User: An isoleucine on a target strand sits against VH loops in the starting design. The target is a Mut7-C domain-containing ubiquitin protein from Rhodospirillales, possibly just one domain, and the binder is an antibody Fv.

Target: MNLTVKLFASFAQYLPPEAKKQTMSVDVDEGVRVGQVLLQCGVPLDECRLVIINGITHTNPAFSLEMELFPGDTLAVLPKVH

Starting Fv: VH: QVQLVQSGAEVKKPGSSVKVSCKASGGTFSSLIISWVRQAPGQGLEWMGWIYVRSGNTNYAQKFQGRVIITADESSNTAYMELNSLKSEDTAVYYCAKNEFDDDEDSDGPLGLSGFIWGQGTMVTVSS VL: DIVLTQTPLSLPVSLGDQASISCRSSQSVLEEYGITELHWYLQKPGQSPKLLIYKISNRASGVPDRFSGSGSGTDFTLKISRVEAEDLGVYFCSQHAPEGITTFGAGTKLELK

A model of the two together, with the target as the first chain:
């Protein structure tokens, strides 16, 4: 399945060189969870602050990283601020 | 542009249930997050819950938990809100709404919700 | 739960007046990123609400530039620089919170003196 992934702030370093507007397209198996997709992108999960799935903001990564994604979903992720 | 068209007005007796429909057109229905909001006569707006159509996942306002059921049918591009155990204080206009993304000039995608685009509303009157 | 408090509840005006409506949130959300999903709607009699301002200060499509929004933290303001007859109605502020929870202010009725 294909997902739209958006990586902001310091997470933009994990985008491929061709990415525009902090956005990339990711092909993954059906049934994958948010955390699995982010690991595939090289994103450190312990640095996640906000997970935004289809415009809905989730502030607790312990739960949001375990959420299942569906074909055509948009996933946006923002890091902790140190 | 997605348009939301709701079912017609209903008159119900106390203790019964109502199921309001919300038909979407002009976009991809499965990608929508649809909220339901009600407005009692002369009163403010009250959010009831949302559904993400593709997953069927819902989140209900605490006040309506156990009484409201929000569903979607992808084959008909229609979302539904069912409210059970009706009381006279449930007399209201019931709106479906979707969030707006496309007005964001930055086009960086959604860092959250941009506000609602509303259906026309459905009057539900609960009286004996 | 987030509570939105609008003041005033009724705002009598003459056409051509400047109008100012306040919305105060009981708590700030997502402060570390400055993401505040606070919106303004106008509801005319017998109509559904219409989006005027999204994300504090952005005018929705077709909204005249006499409407402006501002604010930060927990204090937000809608201003109308010159009230026209088509602006009369009830104004609501609204905030989206985490998990898509949505809250509305009680409304401000903009009406002729």
């Amino acid at each position: 399945m294909n997902l739209t992934v958006k990586l902001f702030a310091s997470f933009a370093q994990y985008l491929p060189p061709e990415a525009k507007k902090q956005t990339m397209s990711v092909d993954v198996d059906e049934g994958v969870r948010v955390g699995q997709v982010l690991l595939q992108c090289g994103v450190p999960l312990d640095e996640c602050r906000l997970v935004i799935i289809n415009g809905i903001t989730h502030t607790n990564p312990a739960f949001s990283l375990e959420m299942e994604l569906f074909p055509g979903d948009t996933l946006a992720v923002l890091p902790k601020v140190h | 542009q997605v348009q939301l068209v709701q079912s017609g007005a209903e008159v119900k007796k106390p203790g019964s249930s109502v199921k309001v429909s919300c038909k979407a057109s002009g976009g991809t229905f499965s990608s929508l997050i649809i909220s339901w909001v009600r407005q009692a006569p002369g009163q403010g707006l009250e959010w009831m819950g949302w559904i993400y159509v593709r997953s069927g996942n819902t989140n209900y306002a605490q006040k309506f938990q156990g009484r409201v059921i929000i569903t979607a049918d992808e084959s008909s591009n229609t979302a539904y809100m069912e409210l059970n155990s009706l009381k006279s204080e449930d007399t209201a206009v019931y709106y479906c709404a979707k969030n707006e993304f496309d007005d964001d000039e930055d086009s960086d995608g959604p860092l959250g919700l941009s506000g609602f685009i509303w259906g026309q509303g459905t009057m539900v009157t609960v009286s004996s | 739960d987030i509570v939105l408090t609008q003041t005033p509840l009724s705002l009598p005006v003459s056409l051509g007046d400047q109008a100012s409506i306040s919305c105060r949130s009981s708590q700030s959300v997502l402060e570390e990123y400055g993401i505040t999903e606070l919106h303004w709607y106008l509801q005319k009699p017998g109509q559904s609400p219409k989006l005027l301002i999204y994300k504090i200060s952005n005018r929705a499509s077709g909204v005249p530039d006499r409407f402006s929004g501002s604010g930060s933290g927990t204090d937000f303001t809608l201003k109308i620089s010159r009230v026209e007859a088509e602006d009369l109605g009830v104004y609501f502020c609204s905030q989206h919170a985490p998990e898509g929870i949505t809250t509305f202010g009680a409304g401000t009725k903009l009406e002729l003196k």

What holds them together?

Model: Every structure and binding outcome here is computed, not measured. Numbering is sequential along each chain; binder residues carry VH or VL, and unlabelled residues are the target's.

That isoleucine, I56, meets VH I33, W50 and L113. VH Y52 and R54 engage D73, VH L111 covers F8 and I52, and VL loops reach R49, L50 and T57 through T59.

User: Do VH S55N, S107R and L111F with VL E99M weaken binding?

Model: Yes, predicted binding drops sharply. VH F111 leaves the hydrophobic F8/I52 patch for K6, and VL M99 cannot keep glutamate's hydrogen bond to H58. VH N55 still meets F70, while VH R107 finds no partner. No single substitution can be blamed.

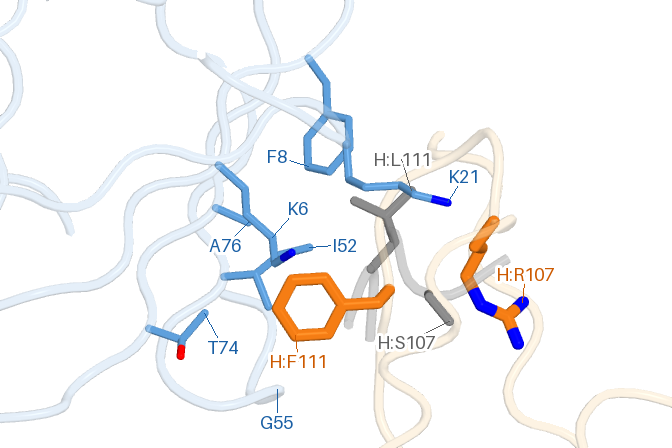
VH L111F and S107R near K6, F8, K21 and I52, with old side chains gray, new ones orange and target residues blue. Here and below, any dashes link polar atoms that lie close in one sampled model; the text counts only contacts that most of the models share.

User: Assess whether VH L111V with G112H gains or loses affinity.

Model: It is predicted to lose affinity. In CDR-H3, the shorter VH V111 only grazes I52, and VH H112 adds little. VH P110 takes over F8 and I52, apparently without compensating.

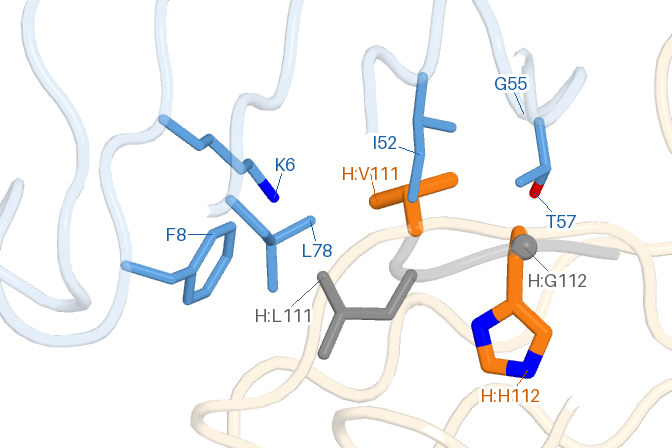
VH L111V and G112H near F8, I52 and G55.

User: Give me a call on VL L30Q with E99D: keep, cut or indifferent?

Model: Cut; modelled binding worsens. Polar VL Q30 gives up leucine's packing on L50. VL D99 retains the backbone hydrogen bond with T57 but loses H58, perhaps because aspartate is too short.

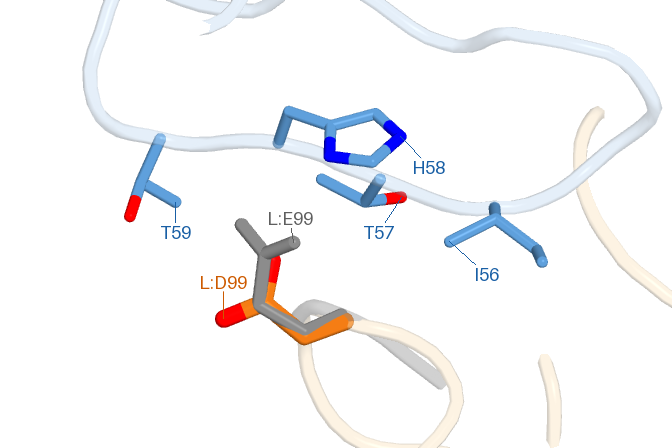
VL E99D beside T57 and H58.

User: Do VH P110F and VL Y33P give better affinity than the baseline?

Model: No, predicted affinity is about equal. VH 110 stays unengaged. In CDR-L1, VL P33 loses tyrosine's packing on L50, L78 and V81 and its bond to the P79 backbone. VL E32 picks up L78, which may offset this.

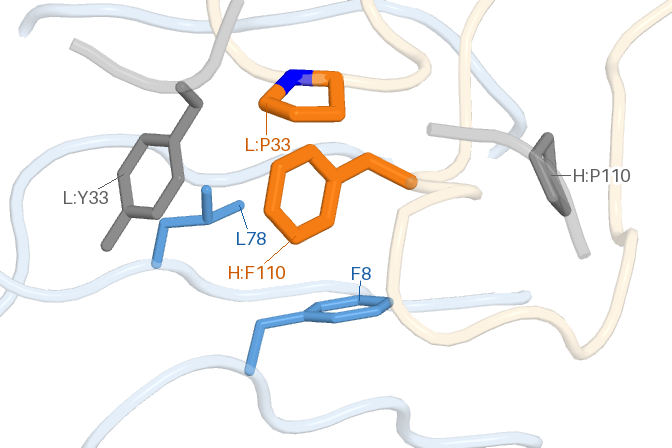
VL Y33P and VH P110F near F8 and L78, with the old binder overlaid on the new pose.

User: Does VH D108L with VL E99L weaken binding?

Model: Yes, in the prediction it does. VH 108 loses only glancing contacts. VL L99, in CDR-L3, still leans on H58 but loses the hydrogen bonds to T57 and H58, the likelier cost.

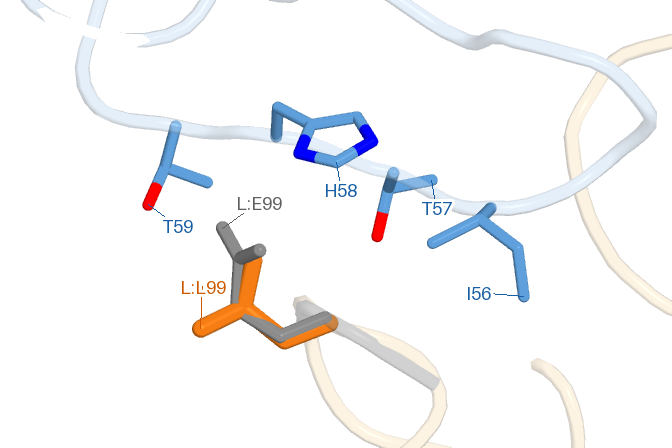
VL E99L beside T57 and H58.

User: Is a variant with VH S55A, P110Q and G112P plus VL Y33F likely to gain or lose affinity?

Model: It is expected to lose a great deal. VH A55 loosens from F70, VH Q110 skims F8, and VH P112 meets K6, possibly constraining a loop that glycine leaves flexible. VL F33 lacks the hydroxyl that bonds to P79 and holds only L50.

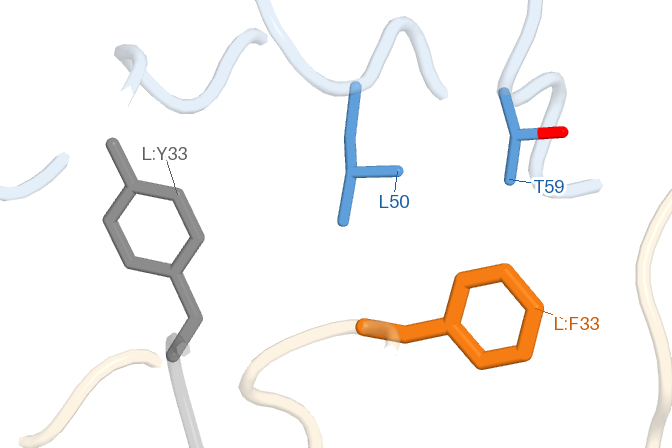
VL Y33F near L50 and T59, with the old binder overlaid on the new pose.

User: Keep, cut or indifferent on VH Y52W with VL E37D?

Model: Indifferent; computed binding is flat, so the baseline stays. In CDR-H2, VH W52 trades hydrogen bonds to N54 and D73 for packing on I53 and D73, apparently an even exchange. VL D37 loses a faint T57 contact, and VL E32's salt bridge to R49 also goes.

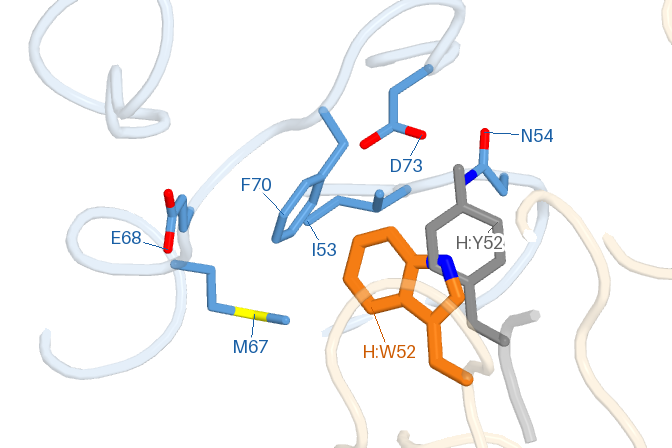
VH Y52W among I53, N54 and D73.

User: Does VL Y33L with G100D beat the baseline's affinity?

Model: No, predicted affinity is much poorer. VL L33 keeps only L78. VL D100 gains packing on I56 and a bond to the T57 backbone. Crowding a charge against I56 may be costly, but the contacts don't settle it.

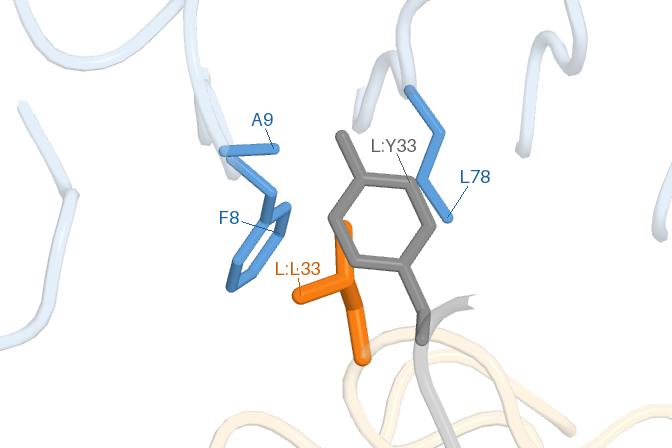
VL Y33L near F8 and L78, with the old binder overlaid on the new pose.

User: Do VH L111W and VL Y33V weaken binding?

Model: No, they strengthen predicted binding, and this becomes the baseline. The broad VH W111 ring lies across K6, T74 and A76, while VH P110 covers the vacated F8. VL V33 only brushes L50, and VL E99 gains a bond to the T59 backbone. Wider coverage may help, though neither substitution is isolated.

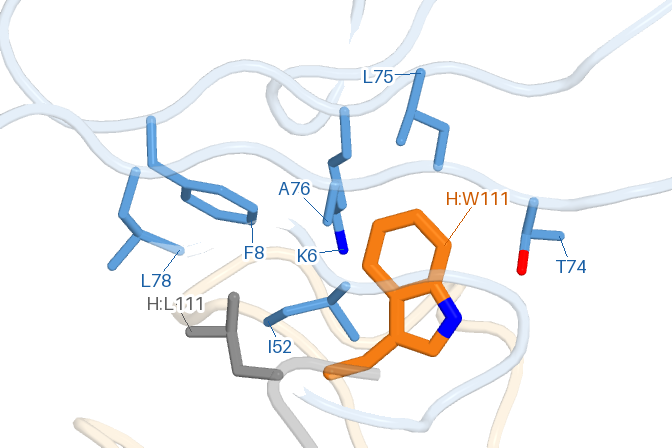
VH L111W beside K6, T74 and A76.

User: Assess VH E105D with G112F: gain or loss?

Model: A predicted gain, and both carry forward. Where glycine only skims G55, VH F112 packs on F8 and I52, a good chemical match for that nonpolar patch. VH D105 drops a faint K21 contact, while neighbouring VH D106 forms a salt bridge there. VL E99 loses its H58 bond, so that bond looks dispensable.

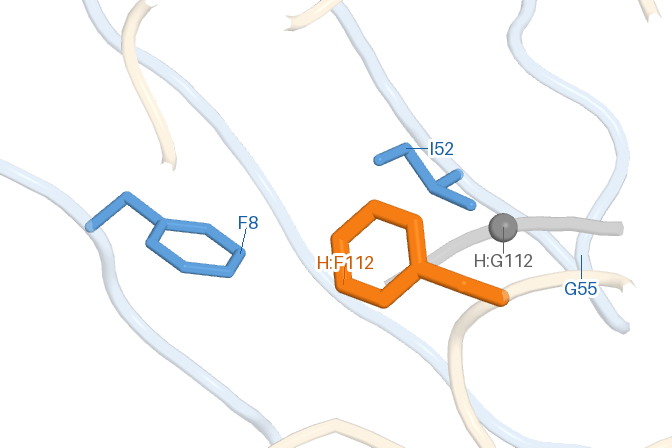
VH G112F against F8 and I52.

User: What is your call on VH S55N, F101Y and L113E with VL L30A?

Model: Cut; modelled binding worsens. VH Y101 adds a hydrogen bond to T74, VH E113 adds a backbone bond with G55, and VH N55 keeps F70. But VL A30 loses its light contacts, and VH F112 and VL V33 leave F8. That loss, or the charge beside I56, may outweigh the new bonds.

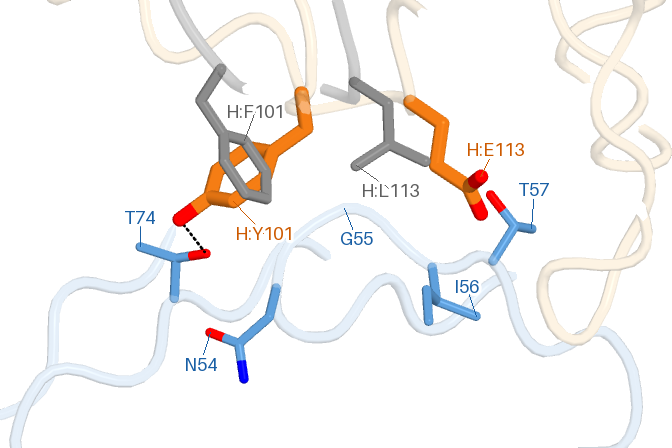
VH F101Y and L113E near G55, I56 and T74.

User: Does VH L113A with VL L30V, E32P and E99Q improve on the baseline's affinity?

Model: No, computed affinity is far poorer. VH A113 no longer reaches G55, and VL V30 disengages. VL P32 swaps the R49 salt bridge for packing on L50, I52 and L78. Uncharged VL Q99 keeps T57 but loses its T59 bonds. These losses may add up.

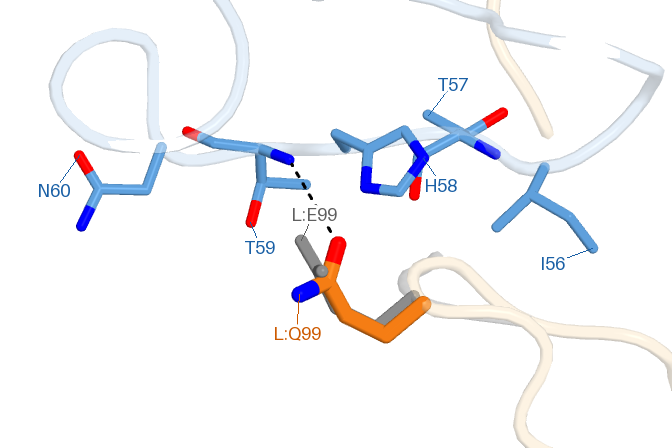
VL E99Q beside T57 and T59.

User: Does VH I33P with VL L30R, P98K and G100D weaken binding?

Model: Yes, the prediction is far worse, and the complex is too uncertain to read contacts from. In the baseline, VH I33 rests on I56 and VL P98 on T59, with VL L30 and G100 at the margins. A proline and new charges could disturb these close approaches.

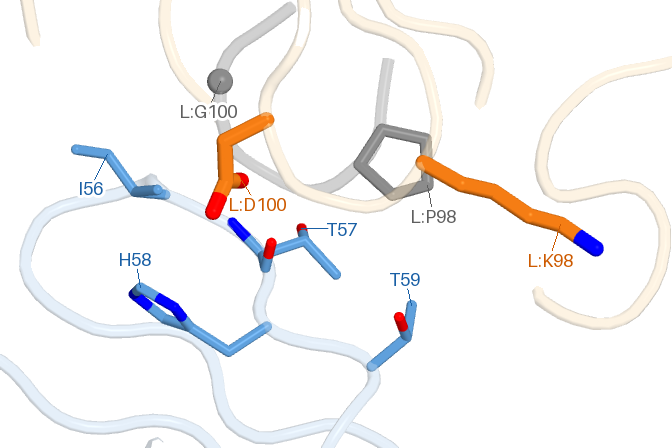
VL G100D and P98K near I56 and T59.

User: Is affinity likely to rise or fall with VH F29S, N57I and W111L plus VL E37V?

Model: It is predicted to rise, making this the baseline. VH I57 packs on M67, which asparagine only grazes, and VH Y52 settles against I53 and I56. This nonpolar packing may explain the gain. The restored VH L111 keeps K6 and T74 with a smaller footprint, so tryptophan is not essential. VH S29 and VL V37 make no lasting contact.

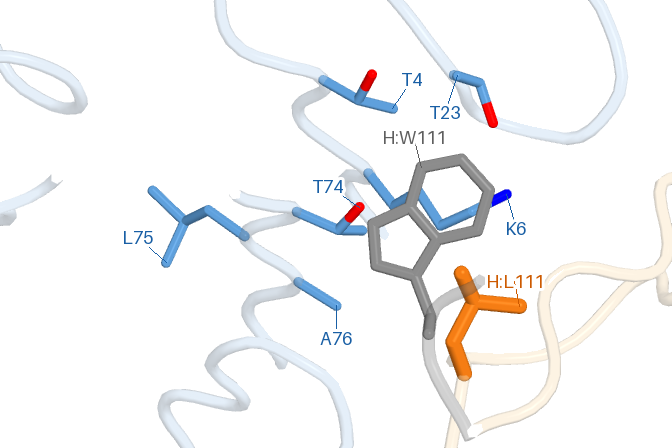
VH W111L beside K6 and T74.

User: Keep, cut or indifferent on VH L111N with VL E32D?

Model: Cut; predicted binding worsens. VH N111 replaces packing on K6 and T74 with a hydrogen bond to K6. VL D32 turns a faint R49 contact into a salt bridge. Exposed polar bonds compete with water and may not repay the lost packing.

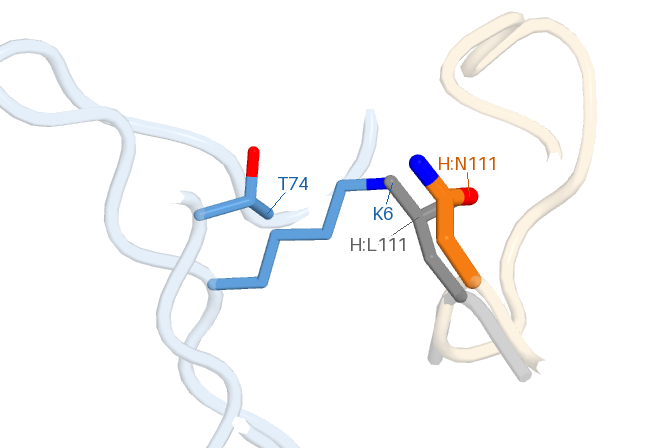
VH L111N beside K6 and T74.

User: Which design comes out best?

Model: The one carrying VH F29S, N57I, E105D and G112F with VL Y33V and E37V. It is predicted to bind far better than the start, with a confidently modelled interface.

Final Fv: VH: QVQLVQSGAEVKKPGSSVKVSCKASGGTSSSLIISWVRQAPGQGLEWMGWIYVRSGITNYAQKFQGRVIITADESSNTAYMELNSLKSEDTAVYYCAKNEFDDDDDSDGPLFLSGFIWGQGTMVTVSS VL: DIVLTQTPLSLPVSLGDQASISCRSSQSVLEEVGITVLHWYLQKPGQSPKLLIYKISNRASGVPDRFSGSGSGTDFTLKISRVEAEDLGVYFCSQHAPEGITTFGAGTKLELK

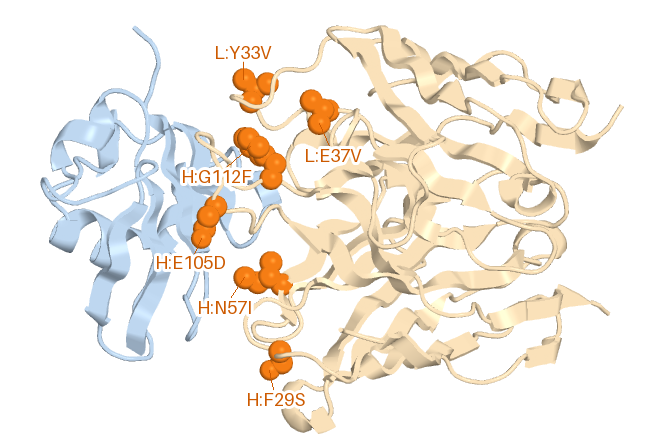
The whole final complex, target pale blue and binder pale orange, with side chains that differ from the start as orange spheres.

User: So what does this target want from a binder?

Model: The predictions favor hydrophobic cover, though substitutions come in groups and individual roles are inferred. VH I33, W50, Y52 and L113 surround I56, with isoleucine at VH 57 on M67, VH R54 and S55 on F70, and VH F101 on N54 and G55. CDR-H3 does best with P110 on F8 and L78, leucine or tryptophan at 111 on K6 and T74, and phenylalanine at 112 on I52.

Polar anchors come from VH D106 at K21 and VL E99 at T57 and T59. The R49 salt bridge and tyrosine at VL 33 appear optional.

The predictions disfavor variants that replace VL E99, VL L30 or VH S55, add charge beside I56, or put a small or polar side chain at VH 111. Extra hydrogen bonds do not by themselves signal better predicted binding.